# Tuning a minibinder against a carrier domain-containing protein

The target is a carrier domain-containing protein from Candidatus Woesebacteria.

Target sequence: MDSPDKLNIIKVKKILAEHLGIEPDDIELNDSLTEDLHMKPSDIVDFTVGLSSKGIETDKIDLTSIETLGDLLESLGYDIEY

Starting binder: SKEVERQAVHVISKGIRLGNYAARQARLIRESGLSDEEKAEALVRTLKFFILGVKDVLEDADPVLRTQGLSVEEVLN

Predicted complex (target, then binder):
Amino acid sequence: MDSPDKLNIIKVKKILAEHLGIEPDDIELNDSLTEDLHMKPSDIVDFTVGLSSKGIETDKIDLTSIETLGDLLESLGYDIEY
Amino acid sequence: SKEVERQAVHVISKGIRLGNYAARQARLIRESGLSDEEKAEALVRTLKFFILGVKDVLEDADPVLRTQGLSVEEVLN
């Protein structure tokens, strides 16, 4: 049975893809936000504000400790491993 | 013009969002149960992230300033 986390992960990927102007399928969980997706610190902050506007709580995220999309999802408390 | 107005507001808003993140993170670190040394290290990481973000904002501001005969370099000097 699909978990709420699976749906939330799909939602986060769609929001990130829209933010970057690319397709969700072009984003891998192991992509580095800075190195692979070319996000600057200000872009990452803006992305988290976008998540908050869509009802995804981001207040506890330490952006200095996050390298990949997977890291961000784990910080949100989602179970991304099988 | 309306375009310059929109661009300037966009850049200012980006700076505000960056500052809000940094202030919230600093507050969370200060209120944490970390040791004084760990707090200092975490605050320095937050400061570095903030400084790099300010650089981003300045880079975005420069073309807007240039439409008005200014530049980031002139403003900073």

Every structure and binding outcome here comes from computation, not from measurement.

## 1. A8V/R17G

What do A8V/R17G, both in the binder's first helix, do to the starting design? They make it a poorer predicted binder. Arg17 forms a salt bridge with target Asp46 and rests against target Val49, whereas glycine, with no side chain, only grazes target Val45. Position 8 has no steady target contact either way, so losing the arginine is the likelier cause. The starting design stays.

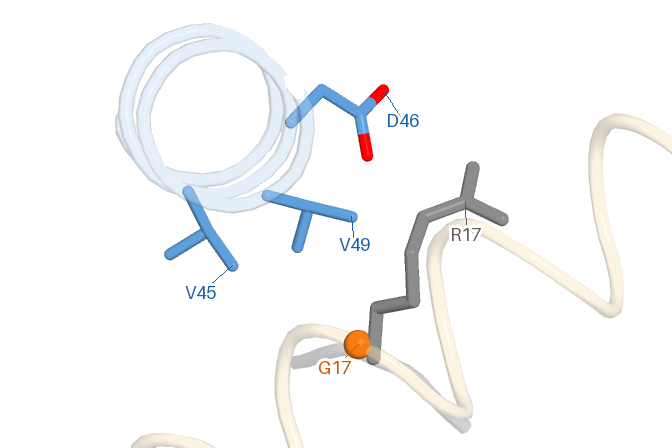
R17G beside target Val45, Asp46 and Val49, with the old side chain in gray, the new in orange and target residues in blue. Dashes in these pictures mark polar contacts in a single prediction; the text counts only contacts that most of the models share.

## 2. Y21T/R24F

How does the first helix take Y21T/R24F? This variant is predicted to bind far more weakly and is dropped. Binder Tyr21 lies against target Val45 and Leu63 and hydrogen-bonds to the Leu63 backbone, while binder Arg24 pairs with target Asp59. Threonine lacks the tyrosine's reach and phenylalanine lacks the arginine's charge. Either could matter, but the variant cannot be placed reliably, so its contacts are unknown.

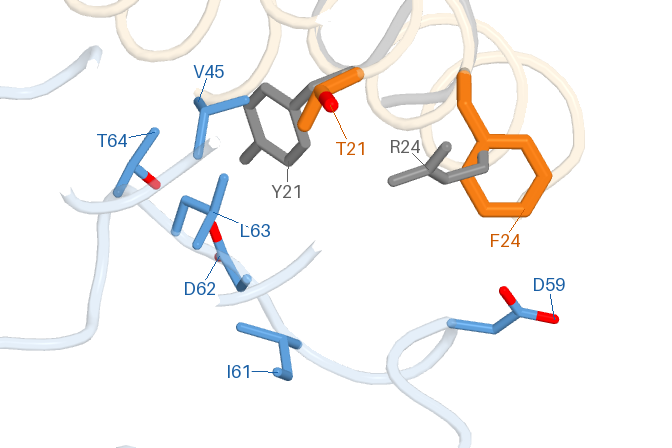
Y21T/R24F with target Val45, Asp59 and Ile61 through Thr64.

## 3. R24Y/E59D

What happens with R24Y/E59D, one substitution in each helix? Predicted binding weakens, and neither is kept. Tyr24 still meets target Asp59, but a hydrogen bond replaces the salt bridge. The binder's own Asp59, one carbon shorter than the glutamate it replaces, loses the salt bridge to target Lys40. These losses arrive together, so their costs cannot be separated.

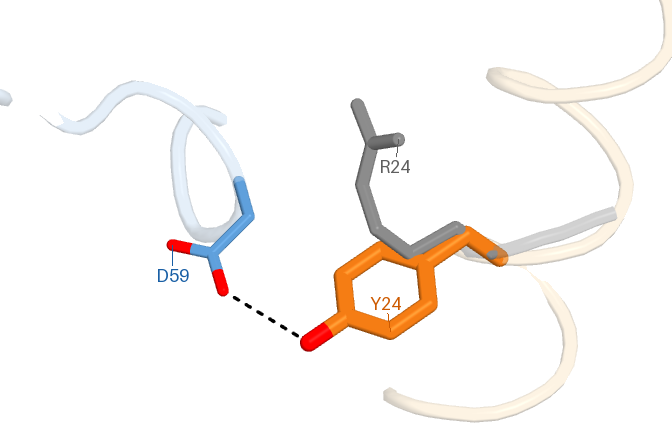
R24Y next to target Asp59.

## 4. L28E/L70S

Does exchanging two leucines for polar residues, L28E/L70S, matter? Predicted binding is about the same. Binder Leu28 skims target Asp59, and Glu28 only skims that residue and target Lys60. Position 70, in a binder loop, has no steady target contact. Binder Arg24 stops packing against target Asp59, at no evident net cost. The starting design remains the best design so far.

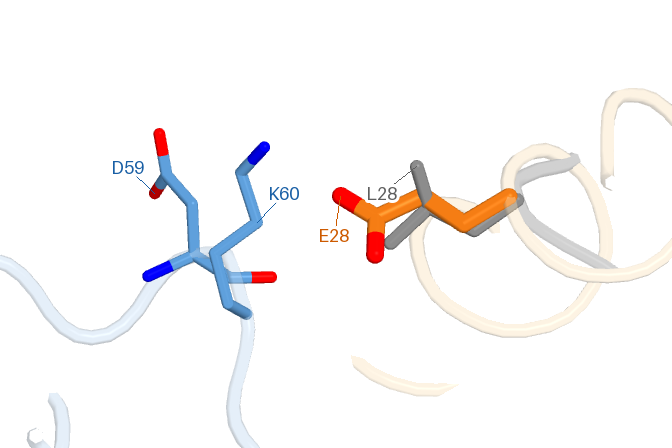
L28E near target Asp59 and Lys60.

## 5. Y21F/L52S

How does Y21F/L52S fare? It is a poorer predicted binder and is set aside. Phenylalanine keeps the ring of binder Tyr21 but lacks the hydroxyl that presumably bonds to the backbone of target Leu63. Binder Leu52 only brushes target Pro41, though serine there might also destabilize the second helix. With no reliable placement of the variant, both explanations are tentative.

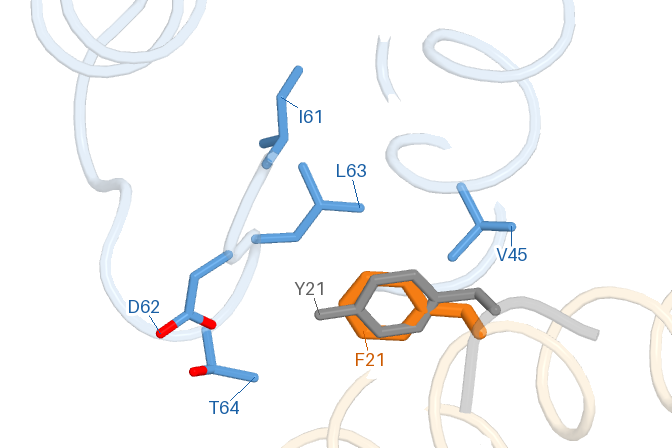
Y21F with target Val45 and Ile61 through Thr64.

## 6. K14R/R17N

What comes of K14R/R17N, on neighboring turns of the first helix? The variant is predicted to bind more tightly and becomes the best design so far. Lys14 simply rests against target Ser42 and Asp46. Arg14 keeps that packing, hydrogen-bonds to the side chain and backbone of Ser42, and forms salt bridges with target Asp43 and Asp46. Asn17 trades the old salt bridge to Asp46 for a hydrogen bond and stays against target Val49.

Arginine's broad, charged tip can serve several partners at once, and position 14 seems to aim it well at this acidic patch, although neither substitution is tested alone.

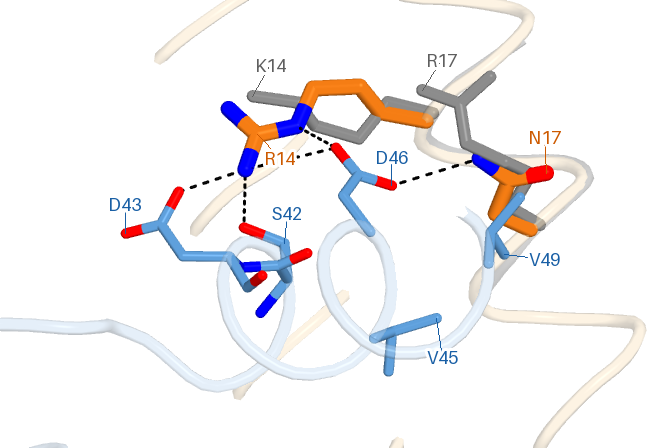
K14R/R17N among target Ser42, Asp43, Val45, Asp46 and Val49.

## 7. F49L/G53L

What if F49L/G53L redistributes bulk along the second helix? The result is a poorer predicted binder, which is not kept. Phe49 spans target Pro41, Val45, Leu63 and Thr64, while Leu49 hardly reaches Thr64. Binder Leu53 picks up target Pro41, Ser42 and Val45, but binder Asn17 loses its hold on target Asp46 and Val49. The new packing apparently does not repay what is lost.

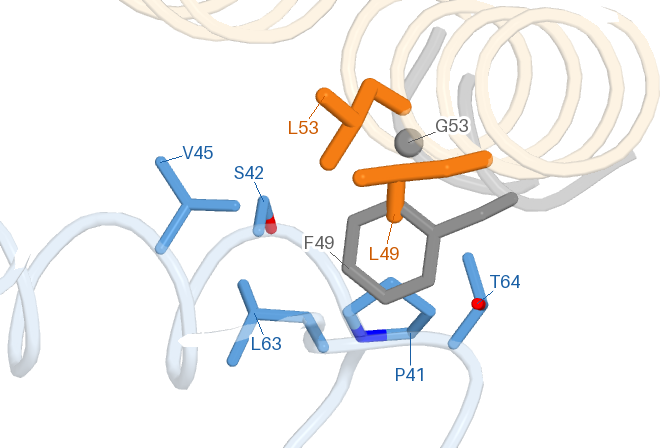
F49L/G53L with target Pro41, Ser42, Val45, Leu63 and Thr64.

## 8. Q7M

What does Q7M do near the start of the first helix? It leaves predicted binding essentially unchanged. Neither glutamine nor methionine makes steady contact with the target here, which fits the lack of effect. Gln7 is retained.

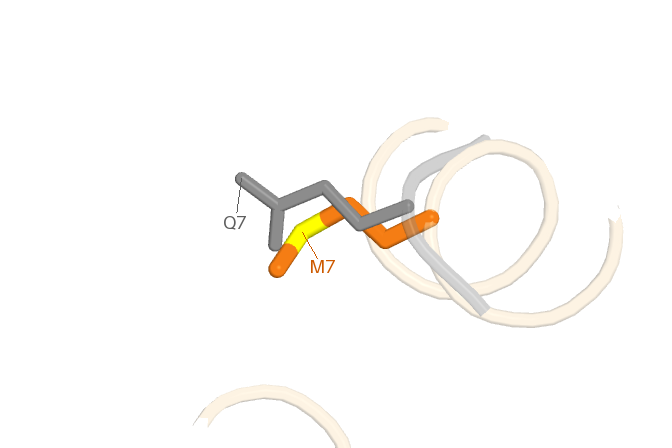
Q7M, with no target residue close enough to draw.

## 9. D56E/E59D

How does the binder respond when D56E/E59D swaps two acidic side chains? It is predicted to bind far more weakly, so both are discarded. Asp56 hydrogen-bonds to the backbone and side chain of target Ser42. The longer Glu56 keeps the backbone bond, loses the other and brings its negative charge near target Asp43. Shortening binder Glu59 again breaks the salt bridge to target Lys40. Net charge is unchanged, which suggests that the placement of each carboxylate is what counts.

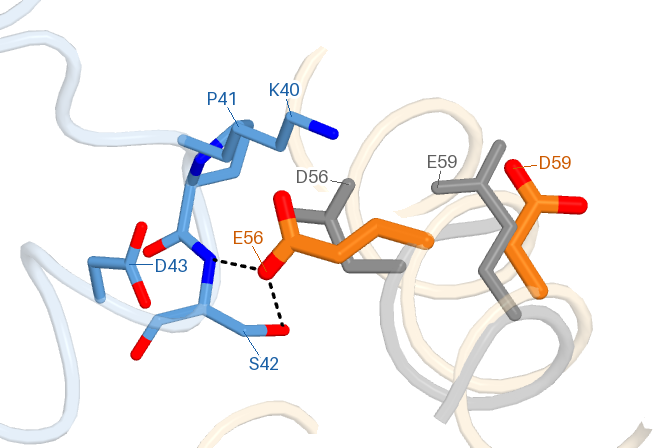
D56E/E59D beside target Lys40, Pro41, Ser42 and Asp43.

## 10. T46H

What is the effect of T46H in the second helix? It gives a better predicted binder and is carried forward. Thr46 scarcely reaches target Thr64, whereas His46 settles against it and hydrogen-bonds to target Asp62. Next door, binder Arg45 gains a salt bridge to Asp62 and a hydrogen bond to Thr64, while binder Gln25 moves from Asp62 to bond with the backbone of target Ile61. The benefit plausibly comes from this whole polar network.

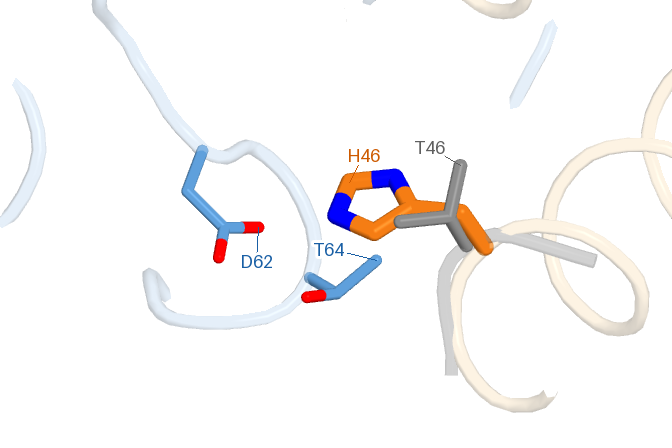
T46H with target Asp62 and Thr64.

## 11. R14H

And what does histidine do in the first helix, as R14H? Binding is predicted to be weaker, so Arg14 stays. His14 touches and hydrogen-bonds to target Asp46, but the contacts with target Ser42 and the salt bridges to Asp43 and Asp46 disappear. Shorter and mostly neutral, histidine seems unable to cover this patch as arginine does.

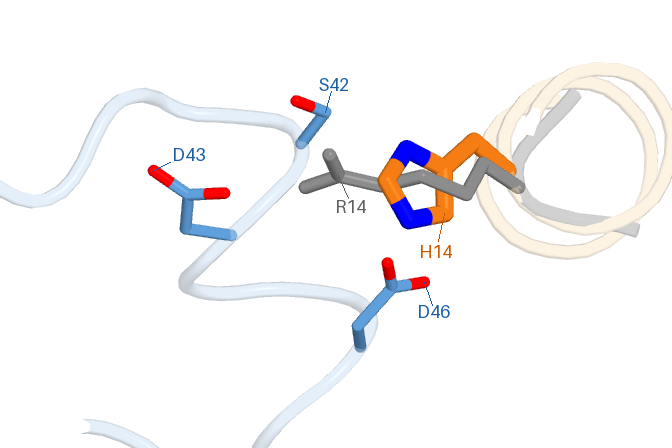
R14H near target Ser42, Asp43 and Asp46.

## 12. F49I

What follows when F49I exchanges one hydrophobic residue for another? The variant is a far poorer predicted binder and is dropped. Ile49 loses target Pro41 and Val45 and only grazes Leu63 and Thr64. Binder Arg45 also loses its bonds to target Asp62 and Thr64, and binder Arg24 loses a hydrogen bond to the backbone of target Asp59. The ring may therefore help seat the surrounding polar contacts.

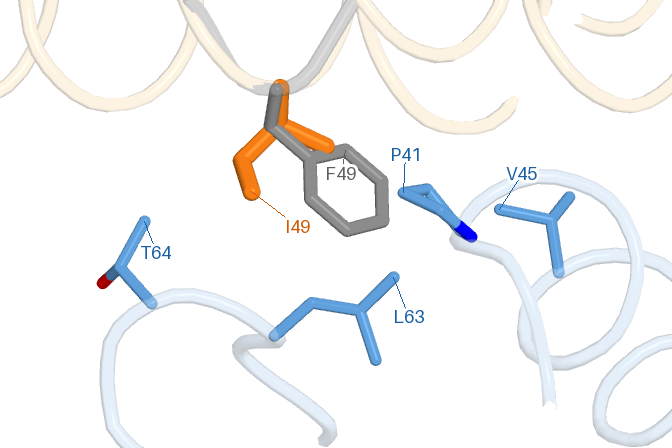
F49I among target Pro41, Val45, Leu63 and Thr64.

## 13. V44R/H46L

Where does V44R/H46L leave the design? It is predicted to bind more weakly, and neither substitution is kept. Binder position 44 has no steady target contact before or after. Leu46 cannot make the histidine's hydrogen bond to target Asp62 and only brushes target Thr64, making it the likelier cause, though this pair alone cannot settle that.

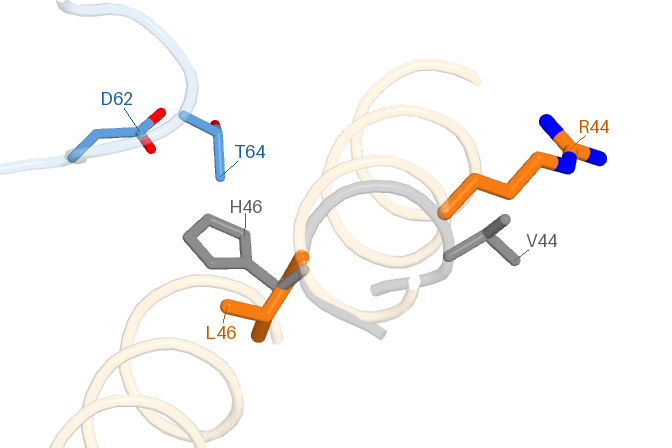
V44R/H46L with target Asp62 and Thr64.

## 14. Q25M/D60N

How does Q25M/D60N compare? It is a better predicted binder and becomes the best design so far. In the first helix, Met25 gives up the glutamine's hydrogen bond to the backbone of target Ile61 and lies against target Asp62. Binder position 60 makes no steady contact, although removing a negative charge could help near an acidic target.

The contacts do not readily explain the gain, since binder Arg14 also loses its bond to the backbone of target Ser42, and binder Arg24 its salt bridge to target Asp59.

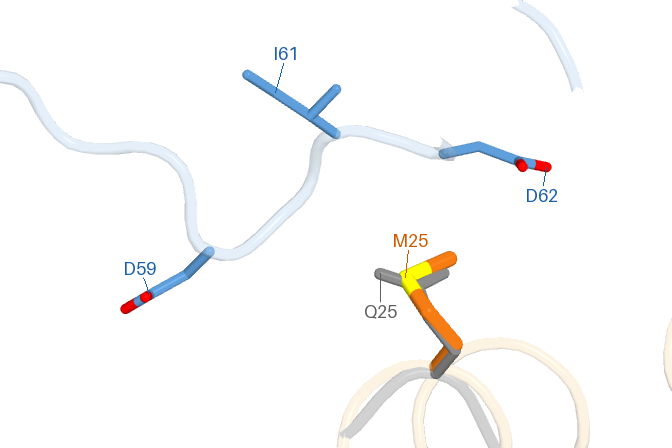
Q25M beside target Asp59, Ile61 and Asp62.

## 15. N17G/G19A

What if N17G/G19A moves a glycine within the first helix? Predicted binding is weaker, and the pair is left behind. Asn17 bonds to target Asp46 and rests on Val49, while Gly17 only skims target Val45 and Val49. Binder position 19 has no steady contact either way. As in the first variant, the result suggests that position 17 needs a side chain, though glycine is accompanied by another substitution both times.

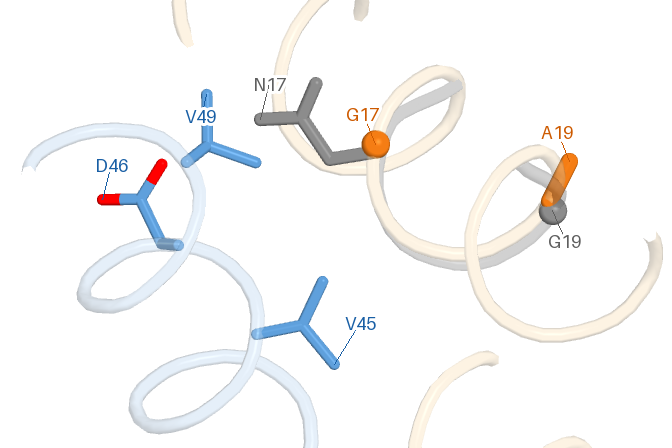
N17G/G19A with target Val45, Asp46 and Val49.

## 16. R24Q/D56L

What happens when R24Q/D56L removes two opposite charges? The variant is predicted to bind far more weakly and is not adopted. Binder Arg24 lies against target Asp59 and bonds to its backbone, while binder Asp56 sits against target Lys40 and Ser42. A leucine side chain cannot reproduce the aspartate's hydrogen bonds to Ser42. That is a plausible cause, but the variant's position on the target is uncertain and R24Q may contribute.

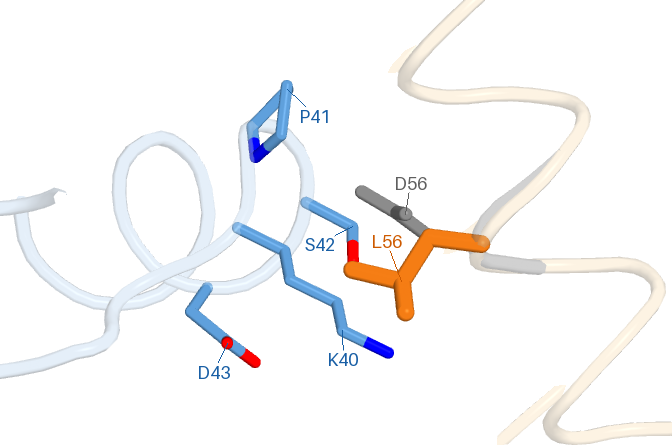
D56L near target Lys40 through Asp43, with the variant laid onto the earlier design's pose.

## 17. F49M

How does a flexible side chain serve at position 49, through F49M? It makes a poorer predicted binder, so Phe49 stays. Met49 reaches target Pro41, Leu63 and Thor64 but misses Val45, while binder Tyr21 gains a bond to the backbone of target Ile61. Covering more of the patch may be why methionine costs less than isoleucine does.

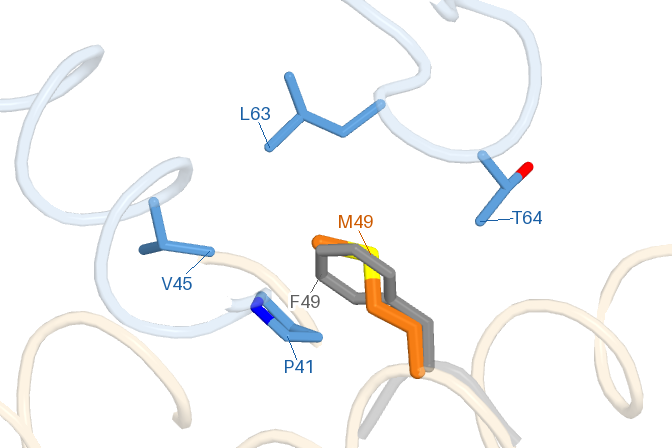
F49M against target Pro41, Val45, Leu63 and Thor64.

## 18. H46L

What does H46L do by itself? Predicted binding is far weaker, and His46 is retained. Leucine loses the hydrogen bond to target Asp62 and most of the contact with Thr64, and binder Arg45 lets go of both residues as well. This supports the idea that histidine helps hold its neighbor in place. The drop is larger than with V44R/H46L, but the parent designs differ, so Arg44 cannot be credited with softening it.

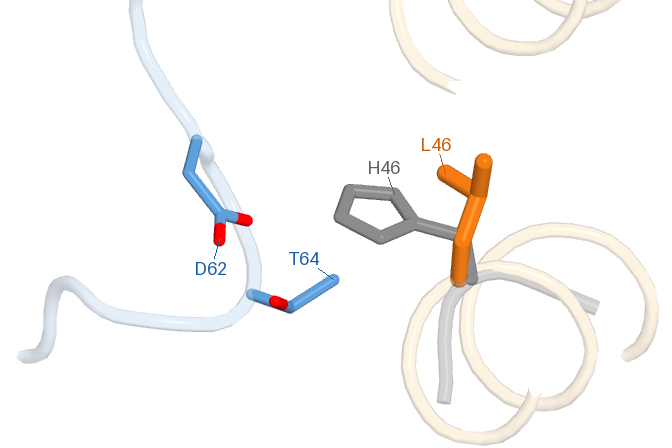
H46L next to target Asp62 and Thr64.

## 19. R45E/H46N

What results from changing these neighbors together with R45E/H46N? The variant is a poorer predicted binder and is not kept. Glu45 loses the arginine's salt bridge to target Asp62, whose charge it now shares, and hardly touches target Thr64. Binder Asn46 makes no steady contact, hinting that polarity without histidine's reach is not enough. Each substitution's share of the loss is unknown.

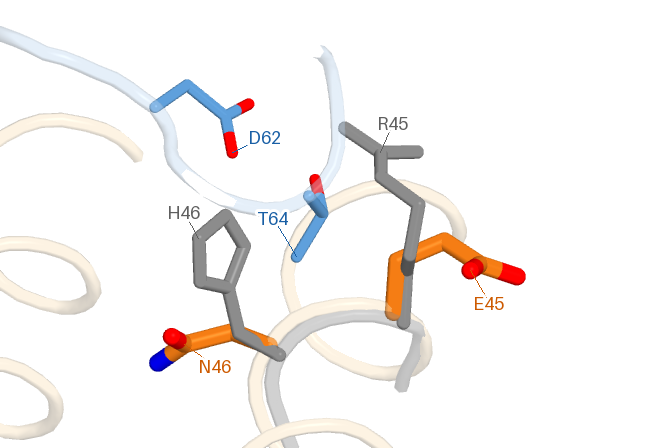
R45E/H46N with target Asp62 and Thr64.

## What the predictions favor

The best design overall carries K14R/R17N/Q25M/T46H/D60N. It is a far better predicted binder than the start, and its interface is modelled with confidence.

Final sequence: SKEVERQAVHVISRGINLGNYAARMARLIRESGLSDEEKAEALVRHLKFFILGVKDVLENADPVLRTQGLSVEEVLN

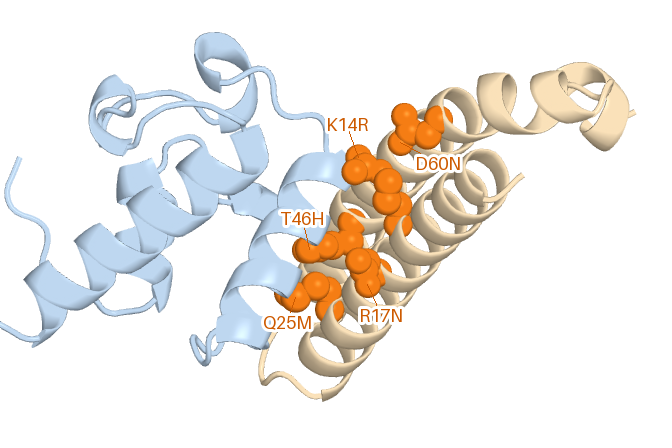
The whole final complex, with the target in pale blue, the binder in pale orange and side chains that differ from the start as orange spheres.

At the center, the predictions favor aromatic side chains. Binder Phe49 covers target Pro41, Val45, Leu63 and Thr64, and binder Tyr21 combines packing with a bond to the Leu63 backbone. Phe49 has the firmer evidence, since it is replaced on its own.

On one flank, they favor polar groups with the reach to meet their partners: binder Arg14 for target Ser42, Asp43 and Asp46, binder Asn17 for target Asp46 and Val49, a short binder Asp56 for target Ser42, and a longer binder Glu59 for target Lys40. On the other, binder His46 and Arg45 engage target Asp62 and Thr64, while binder Arg24 meets target Asp59. Binder Met25 rests on target Asp62, though its benefit cannot be separated from that of D60N.

The changes to avoid, by these predictions, are aliphatic replacements for binder Phe49, leucine at 46 and histidine at 14. Paired substitutions also argue, less decisively, against glycine at 17, an acid at 45, replacing Tyr21 or Arg24, a longer or nonpolar side chain at 56, and a shorter one at 59.